# Designing a nanobody against a LexA family protein

The target is a LexA family protein from Turicibacter sanguinis, possibly a single domain of it.

Target sequence: MRIVDGDSMNNVVNDGMYAIIEKRPVVSNVEIAVVLIDNEVGMLKRFFQIDESTVILKPDSSNPEHKSMMFEGNDINRLKILGRYIGHVSPMENLL

Starting nanobody, numbered sequentially along the chain: EVQLVESGGGLVQAGGSLRLSCVASGITLDDAILAWYRQPPGNERDWVATIFLSYTKYADSVKGRFTVSRDNAKNTLYLQMNSLEPEDTATYYCWDKNNQIWGQGTLVTVSS

Predicted complex (target, then binder):
């Protein structure tokens, strides 16, 4: 599980929840992925592979300041898929 | 059940314009990756244009002449074809990449 930090996916999962991640090197279009960019901190985004040379990562947020990120050609090599988001739990509401 | 239905094909003189439509049912186009392909008589199906959100990309042979667009309220994909040439003669198909669904096609014939 990974803690959600920020509101870039707040239409799906809120800041401070724990995201449940299925570890996979690939995801399908429209799925939410945990991605690394330039081997930095992982983030959750909706994944869209437009064609073999173009990927767009889309936020799903009520906050309009979050923008889609586009990766074309060799820029795709900056991305690494860590896994697929499959759900979340709240730290307070789901502790038994 | 996803369906795509193309329309707007027909006979047009070289240098003319035509607008194709592709109406979707069973899905919404909000996050769809949509494309136009064409199949000239006796040839393979060739990529023409792709649209996702505001991102568009065109085959070199149609750049500056063709414009892909969509109207999400009407669930419709468009292809505006200007400065048509006889080599643009083909059956035109729309395609939904996420569901891997093709339309039935609409024939465009460009006469010299």
């Amino acid at each position: 599980m990974r803690i959600v930090d920020g509101d870039s996916m707040n239409n799906v999962v809120n800041d401070g929840m724990y995201a449940i991640i299925e570890k996979r090197p690939v995801v399908s279009n429209v799925e939410i992925a945990v991605v690394l960019i330039d081997n930095e901190v992982g983030m959750l985004k909706r994944f869209f592979q437009i064609d073999e040379s173009t990927v767009i990562l889309k936020p799903d947020s009520s906050n309009p300041e979050h923008k889609s990120m586009m990766f074309e050609g060799n820029d795709i090599n900056r991305l690494k898929i860590l896994g697929r988001y499959i759900g979340h739990v709240s730290p307070m509401e789901n502790l038994l | 059940e996803v369906q795509l239905v193309e329309s707007g094909g027909g006979l047009v003189q070289a240098g003319g314009s035509l607008r194709l439509s592709c109406v979707a049912s069973g899905i919404t186009l909000d996050d769809a990756i949509l494309a136009w392909y064409r199949q000239p008589p006796g040839n393979e199906r060739d990529w023409v244009a792709t649209i996702f959100l505001s991102y568009t990309k065109y085959a070199d042979s149609v750049k500056g002449r063709f414009t892909v667009s969509r109207d999400n309220a009407k669930n419709t994909l468009y292809l505006q074809m200007n400065s048509l040439e006889p080599e643009d003669t083909a059956t035109y198909y729309c395609w939904d990449k996420n569901n891997q669904i093709w339309g039935q096609g609409t024939l465009v014939t460009v006469s010299s």

All structures and binding changes here are computational predictions, not laboratory observations.

## Around the target's Phe48 and Ile50

Problem 1. In CDR1, the binder's Ile33 packs against the target's Phe48 and Ile50. How does p.Ile33Val compare with the starting design, our first reference?

Solution. It scores far below, and no reliable binding pose emerges. Valine is one carbon shorter and may not fill the space beside these hydrophobic residues.

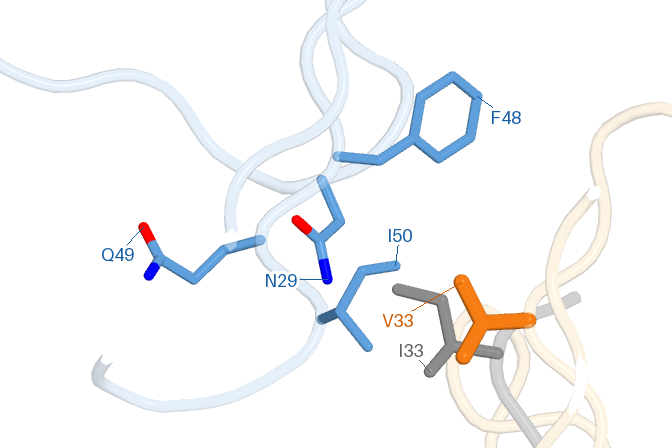
The binder's p.Ile33Val near target Phe48 and Ile50, with the old side chain gray, the new one orange and target residues blue. These views use one predicted model apiece and draw its polar contacts as dashes; the discussion ignores those that don't recur across predictions.

Problem 2. The binder's Tyr55 lies against target Ile50, Thr54, Ile56 and Met70 and hydrogen-bonds to Thr54, while its Lys97 touches Ile50. What follows from p.Tyr55Phe with p.Lys97Arg?

Solution. The pair scores about level with the reference, which stays. Phe55 loses the hydrogen bond and rests on Ile56, Ser68 and Met70. Arg97 keeps Ile50 and bonds to the target's Gln49 backbone, and binder Lys57 picks up Thr54 and Glu72. Gains and losses may cancel.

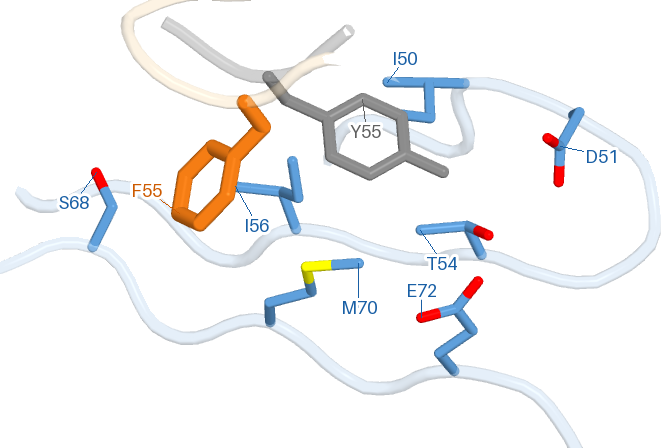
The binder's p.Tyr55Phe with target Thr54, Ile56, Ser68 and Met70.

## Between the target's Asn29 and Lys58

Problem 3. In CDR3, the binder's Asn98 hydrogen-bonds to target Asn29. What does p.Asn98Tyr do?

Solution. The variant scores far below the reference and cannot be placed with confidence. A bulky ring may not fit where the small amide sits.

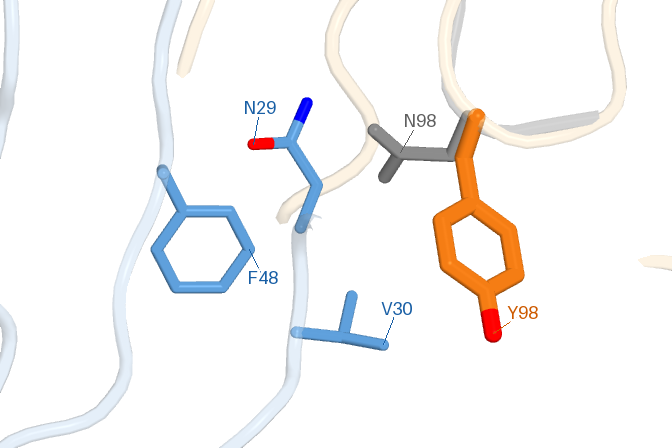
The binder's p.Asn98Tyr, laid onto the earlier pose, near target Asn29, Val30 and Phe48.

Problem 4. This round pairs p.Asn98Asp, at the same Asn29 contact, with p.Ala32Asp, where the binder has no stable contact. How does it fare?

Solution. It scores above the reference and replaces it. The pose shifts: Asp98 meets target Phe48 and forms a salt bridge with Lys58, which Asp32 only grazes. Binder Ile33 gains Ile56 and Lys58, and Asp31 adds a backbone hydrogen bond to Lys58. Binder Asp31 and Phe52 leave Phe48, and Phe52 also leaves Ile50. Negative charge near Lys58 plausibly helps, though this round cannot separate the mutations.

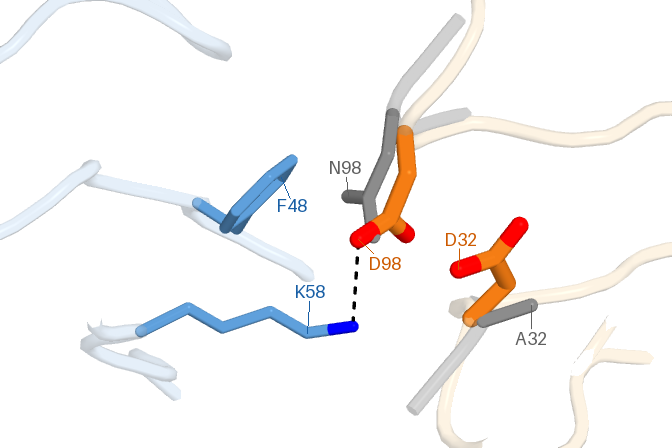
The binder's p.Asn98Asp and p.Ala32Asp near target Phe48 and Lys58, with the old binder laid onto the new pose.

## The target's face from Asp51 to Glu72

Problem 5. The binder's Asp32 brushes target Lys58, and its Tyr55 now rests on Thr54, Met70 and Glu72. Where do p.Asp32Leu and p.Tyr55Val leave the design?

Solution. It scores much the same, so the reference stands. Leu32 also just grazes Lys58. Val55 keeps only Met70, while binder Lys57 gains Thr54 and a salt bridge to Glu72, perhaps compensating. The charge at position 32 appears dispensable, at least in this pairing.

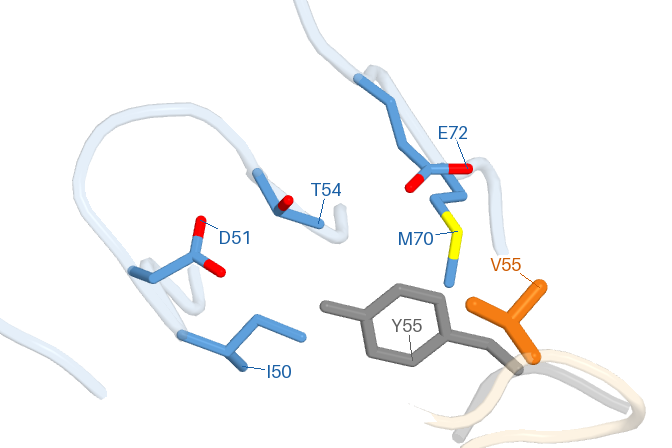
The binder's p.Tyr55Val with target Thr54, Met70 and Glu72.

Problem 6. In CDR2, the binder's Lys57 forms a salt bridge with target Asp51. What is the effect of p.Lys57His?

Solution. It scores below the reference, with no dependable pose. Histidine is shorter and mostly uncharged at neutral pH, so it probably cannot maintain the bridge.

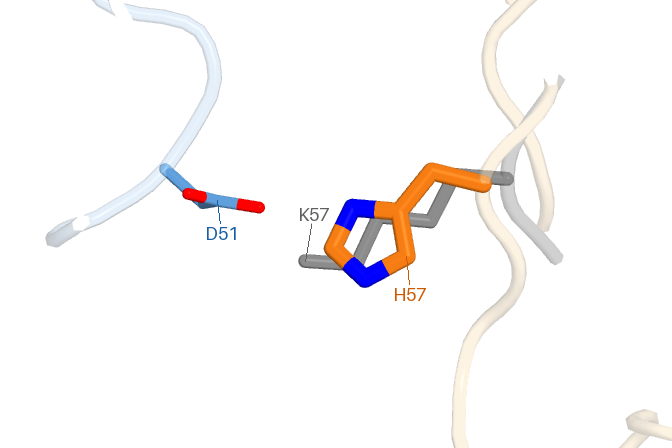
The binder's p.Lys57His beside target Asp51.

Problem 7. The binder's Asp31 holds target Lys58 through a salt bridge and a backbone hydrogen bond, and also bonds to Ser68. Its Phe52 covers Ile56, Lys58, Ser68 and Met70. What happens with p.Asp31Met and p.Phe52Asp?

Solution. Together they score far below the reference, and the pose is uncertain. One mutation removes a charge partner for Lys58, and the other puts a charge against a largely hydrophobic patch. Either or both could be responsible.

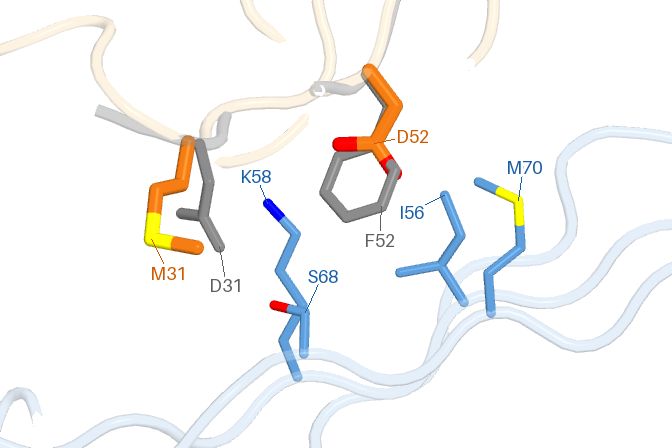
The binder's p.Asp31Met and p.Phe52Asp, laid onto the earlier pose, with target Ile56, Lys58, Ser68 and Met70.

Problem 8. The binder's Tyr55 still sits against target Thr54, Met70 and Glu72. How does p.Tyr55Trp compare?

Solution. Scoring above the reference, it takes over that role. Trp55 keeps those neighbours, reaches Ile50 and hydrogen-bonds to Glu72. The larger ring, with its NH donor, seems to offer an extra grip, even though smaller residues were tolerated in the paired mutations.

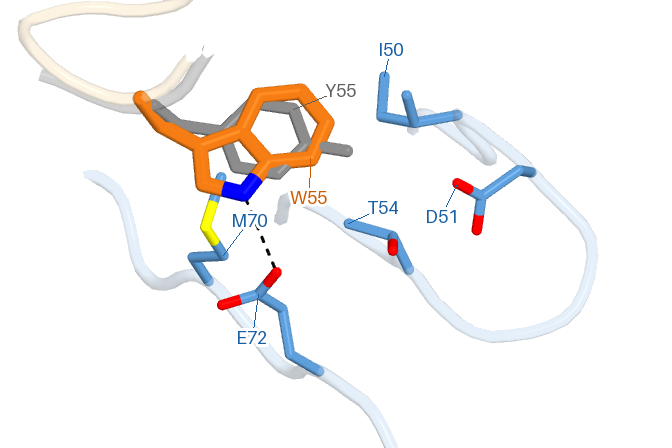
The binder's p.Tyr55Trp with target Ile50, Thr54, Met70 and Glu72.

## CDR2 and CDR3 across the target surface

Problem 9. The binder's Lys57 pairs with target Asp51, and its Gln100 leans on Val30. What comes of p.Lys57Asn with p.Gln100Arg?

Solution. The design scores far below the reference and has no trustworthy pose. Losing the positive charge at 57 would fit the histidine result, but a long, charged arginine beside Val30 may also contribute.

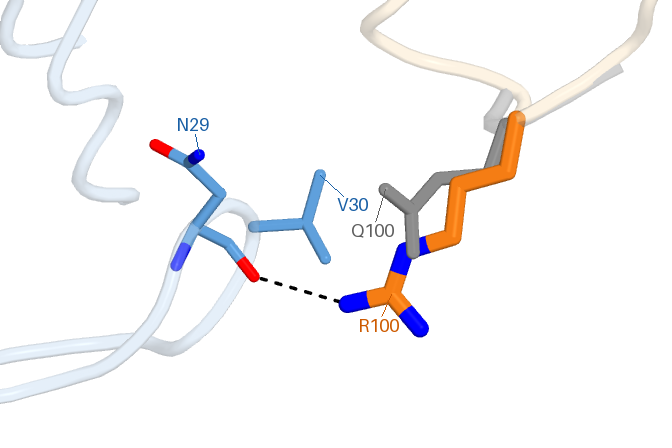
The binder's p.Gln100Arg near target Asn29 and Val30.

Problem 10. The binder's Lys97 runs along target Asn29, Phe48 and Ile50 and hydrogen-bonds to the Gln49 backbone. How does p.Lys97Phe fare?

Solution. This mutation scores above the reference and is carried forward. Phe97 retains only Ile50. Binder Lys57 gains a hydrogen bond to Ser53, while Asp31 loses its bond to Ser68. The contacts alone do not explain the gain, though a neutral ring may suit Ile50 better than a charged chain.

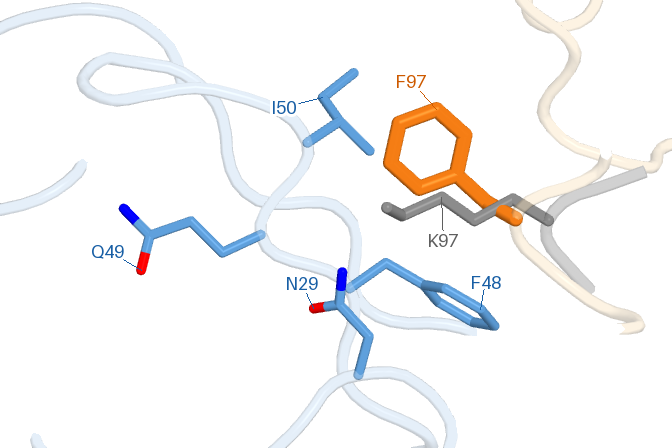
The binder's p.Lys97Phe with target Asn29, Phe48, Gln49 and Ile50.

## The binder residues facing target Lys58

Problem 11. The binder's Phe52 covers target Ile56, Lys58, Ser68 and Met70, and its Asp98 touches Phe48 and pairs with Lys58. What do p.Phe52Asp and p.Asp98Ala do together?

Solution. They score far below the reference. Asp52 forms a salt bridge with Lys58, but the ring's packing is gone, and Ala98 merely skims Val30 and Phe48. Binder Trp55 loses Thr54 and Glu72 as Lys57 takes them up, and binder Thr50 meets Ile50. A relocated salt bridge apparently cannot repay these losses.

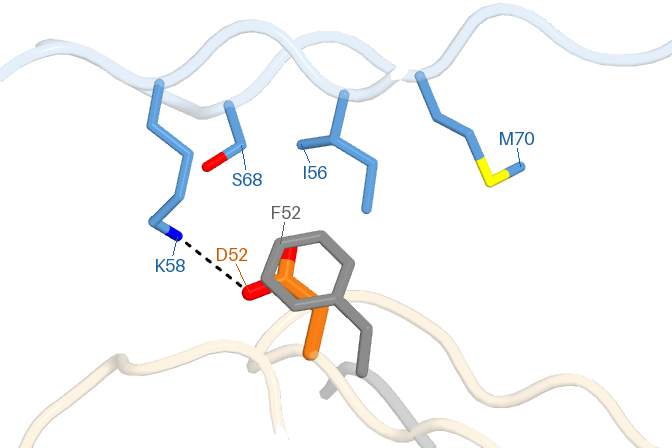
The binder's p.Phe52Asp with target Ile56, Lys58, Ser68 and Met70.

Problem 12. With the binder's Phe52 on that same patch, what does p.Phe52Leu do alone?

Solution. It scores below the reference. Leu52 reaches only target Ile56, although binder Lys57 gains Thr54 and Phe97 gains Phe48. Being hydrophobic seems insufficient here; the breadth of the ring probably matters.

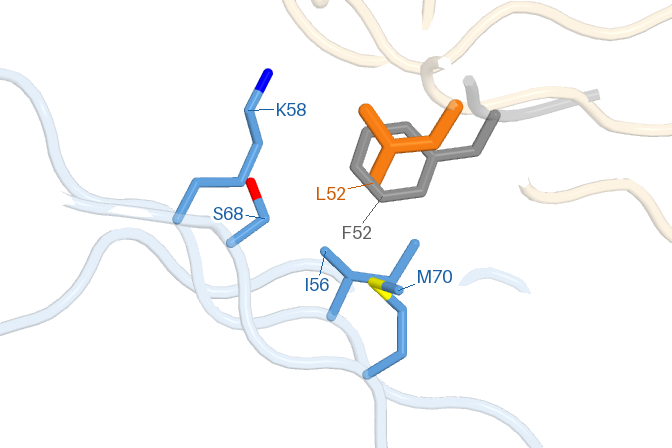
The binder's p.Phe52Leu with target Ile56, Lys58, Ser68 and Met70.

Problem 13. The binder's Asp98 contacts target Phe48 and forms a salt bridge with Lys58. Where does p.Asp98Asn, a return to the starting residue, land?

Solution. The reversal scores below the reference. Asn98 stays on Phe48 but loses the bridge, and binder Ile33 and Phe52 both slip off Lys58. Because the two side chains are similar in shape, this points to the charge, and suggests that Asp98 contributed in round 4.

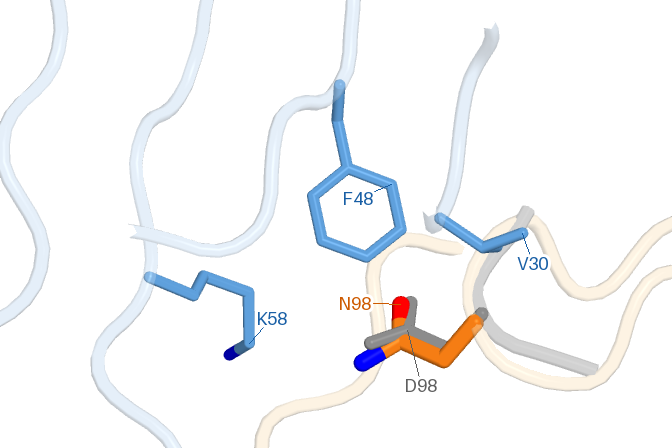
The binder's p.Asp98Asn with target Val30, Phe48 and Lys58.

## CDR3 and its CDR1 neighbour

Problem 14. The binder's Asn99 makes no lasting contact with the target. What about p.Asn99Thr?

Solution. It scores on a par with the reference and is not kept. Thr99 finds no steady partner either, which likely explains why the swap matters little.

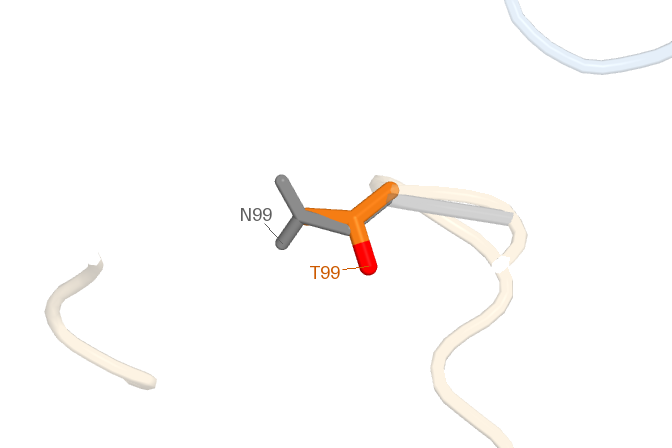
The binder's p.Asn99Thr, with no target residue close enough to be drawn.

Problem 15. The binder's Phe97 rests on target Ile50. How does p.Phe97Tyr compare?

Solution. The two score about even, and Phe97 stays. Tyr97 makes the same contact, and its hydroxyl gains no hydrogen bond to the target, so the ring appears to be what counts.

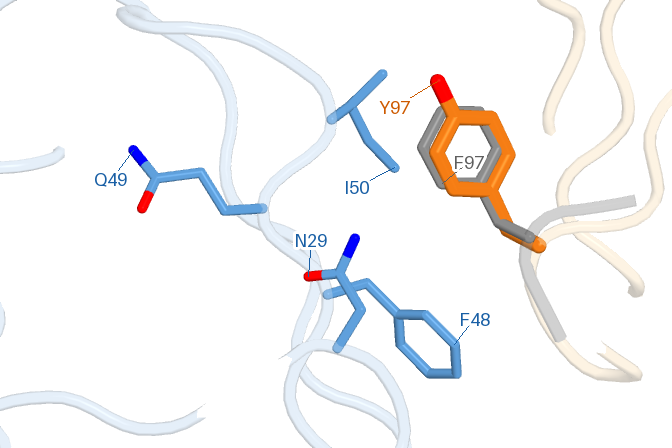
The binder's p.Phe97Tyr with target Asn29, Phe48, Gln49 and Ile50.

Problem 16. The binder's Ile33 nestles among target Phe48, Ile50, Ile56 and Lys58, while its Asp98 meets Phe48 and pairs with Lys58. What results from p.Ile33Leu with p.Asp98Asn?

Solution. The combination scores far below the reference, with no convincing pose. Since p.Asp98Asn alone costs less, leucine probably adds to the damage. It matches isoleucine in size but branches differently, which, together with the valine result, suggests a site sensitive to shape.

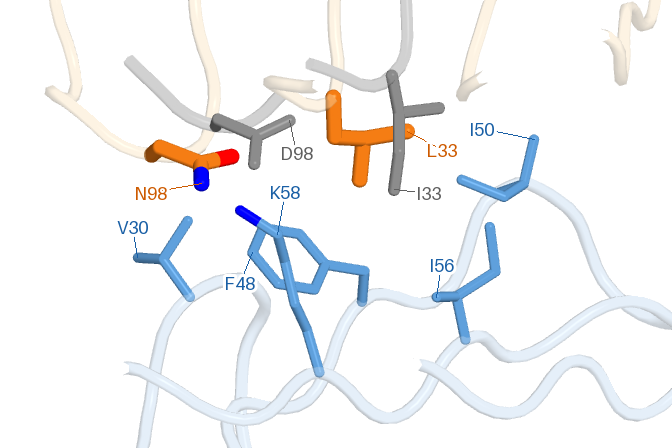
The binder's p.Ile33Leu and p.Asp98Asn with target Phe48, Ile50, Ile56 and Lys58.

## What this target wants from a binder

The best design overall comes from round 10 and carries p.Ala32Asp, p.Tyr55Trp, p.Lys97Phe and p.Asn98Asp. It scores far above the starting nanobody, and its predicted interface is moderately confident.

Final sequence: EVQLVESGGGLVQAGGSLRLSCVASGITLDDDILAWYRQPPGNERDWVATIFLSWTKYADSVKGRFTVSRDNAKNTLYLQMNSLEPEDTATYYCWDFDNQIWGQGTLVTVSS

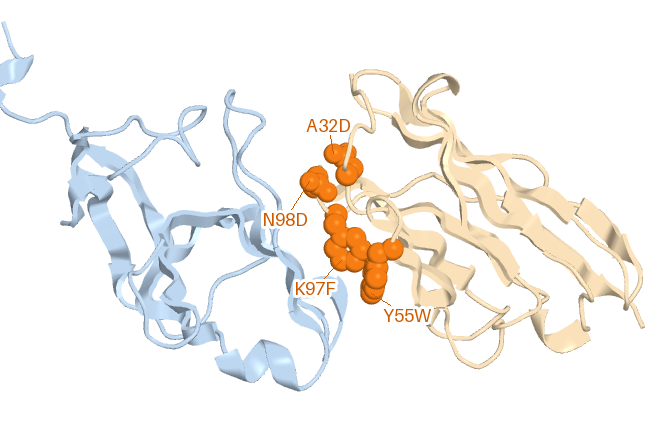
The whole final complex, with the target pale blue, the binder pale orange and side chains that differ from the start as orange spheres.

The predictions favor a binder that covers the hydrophobic strand surface formed by the target's Phe48, Ile50, Ile56 and Met70. That calls for isoleucine at binder position 33, a broad phenylalanine ring at 52, tryptophan at 55, where it also bonds to target Glu72, and phenylalanine or tyrosine at 97.

Around this packing they favor matched charges. Binder Asp98 and Asp31 both pair with target Lys58, with the evidence clearer for Asp98, and binder Lys57 pairs with target Asp51. Binder Gln100 touches target Val30 but is never varied alone, while positions 32 and 99 appear more forgiving.

The changes to avoid, going by these predictions, are shortening or reshaping Ile33, replacing the ring at 52 with a smaller or charged group, putting a bulky or neutral residue at 98, and giving up the positive charge at 57.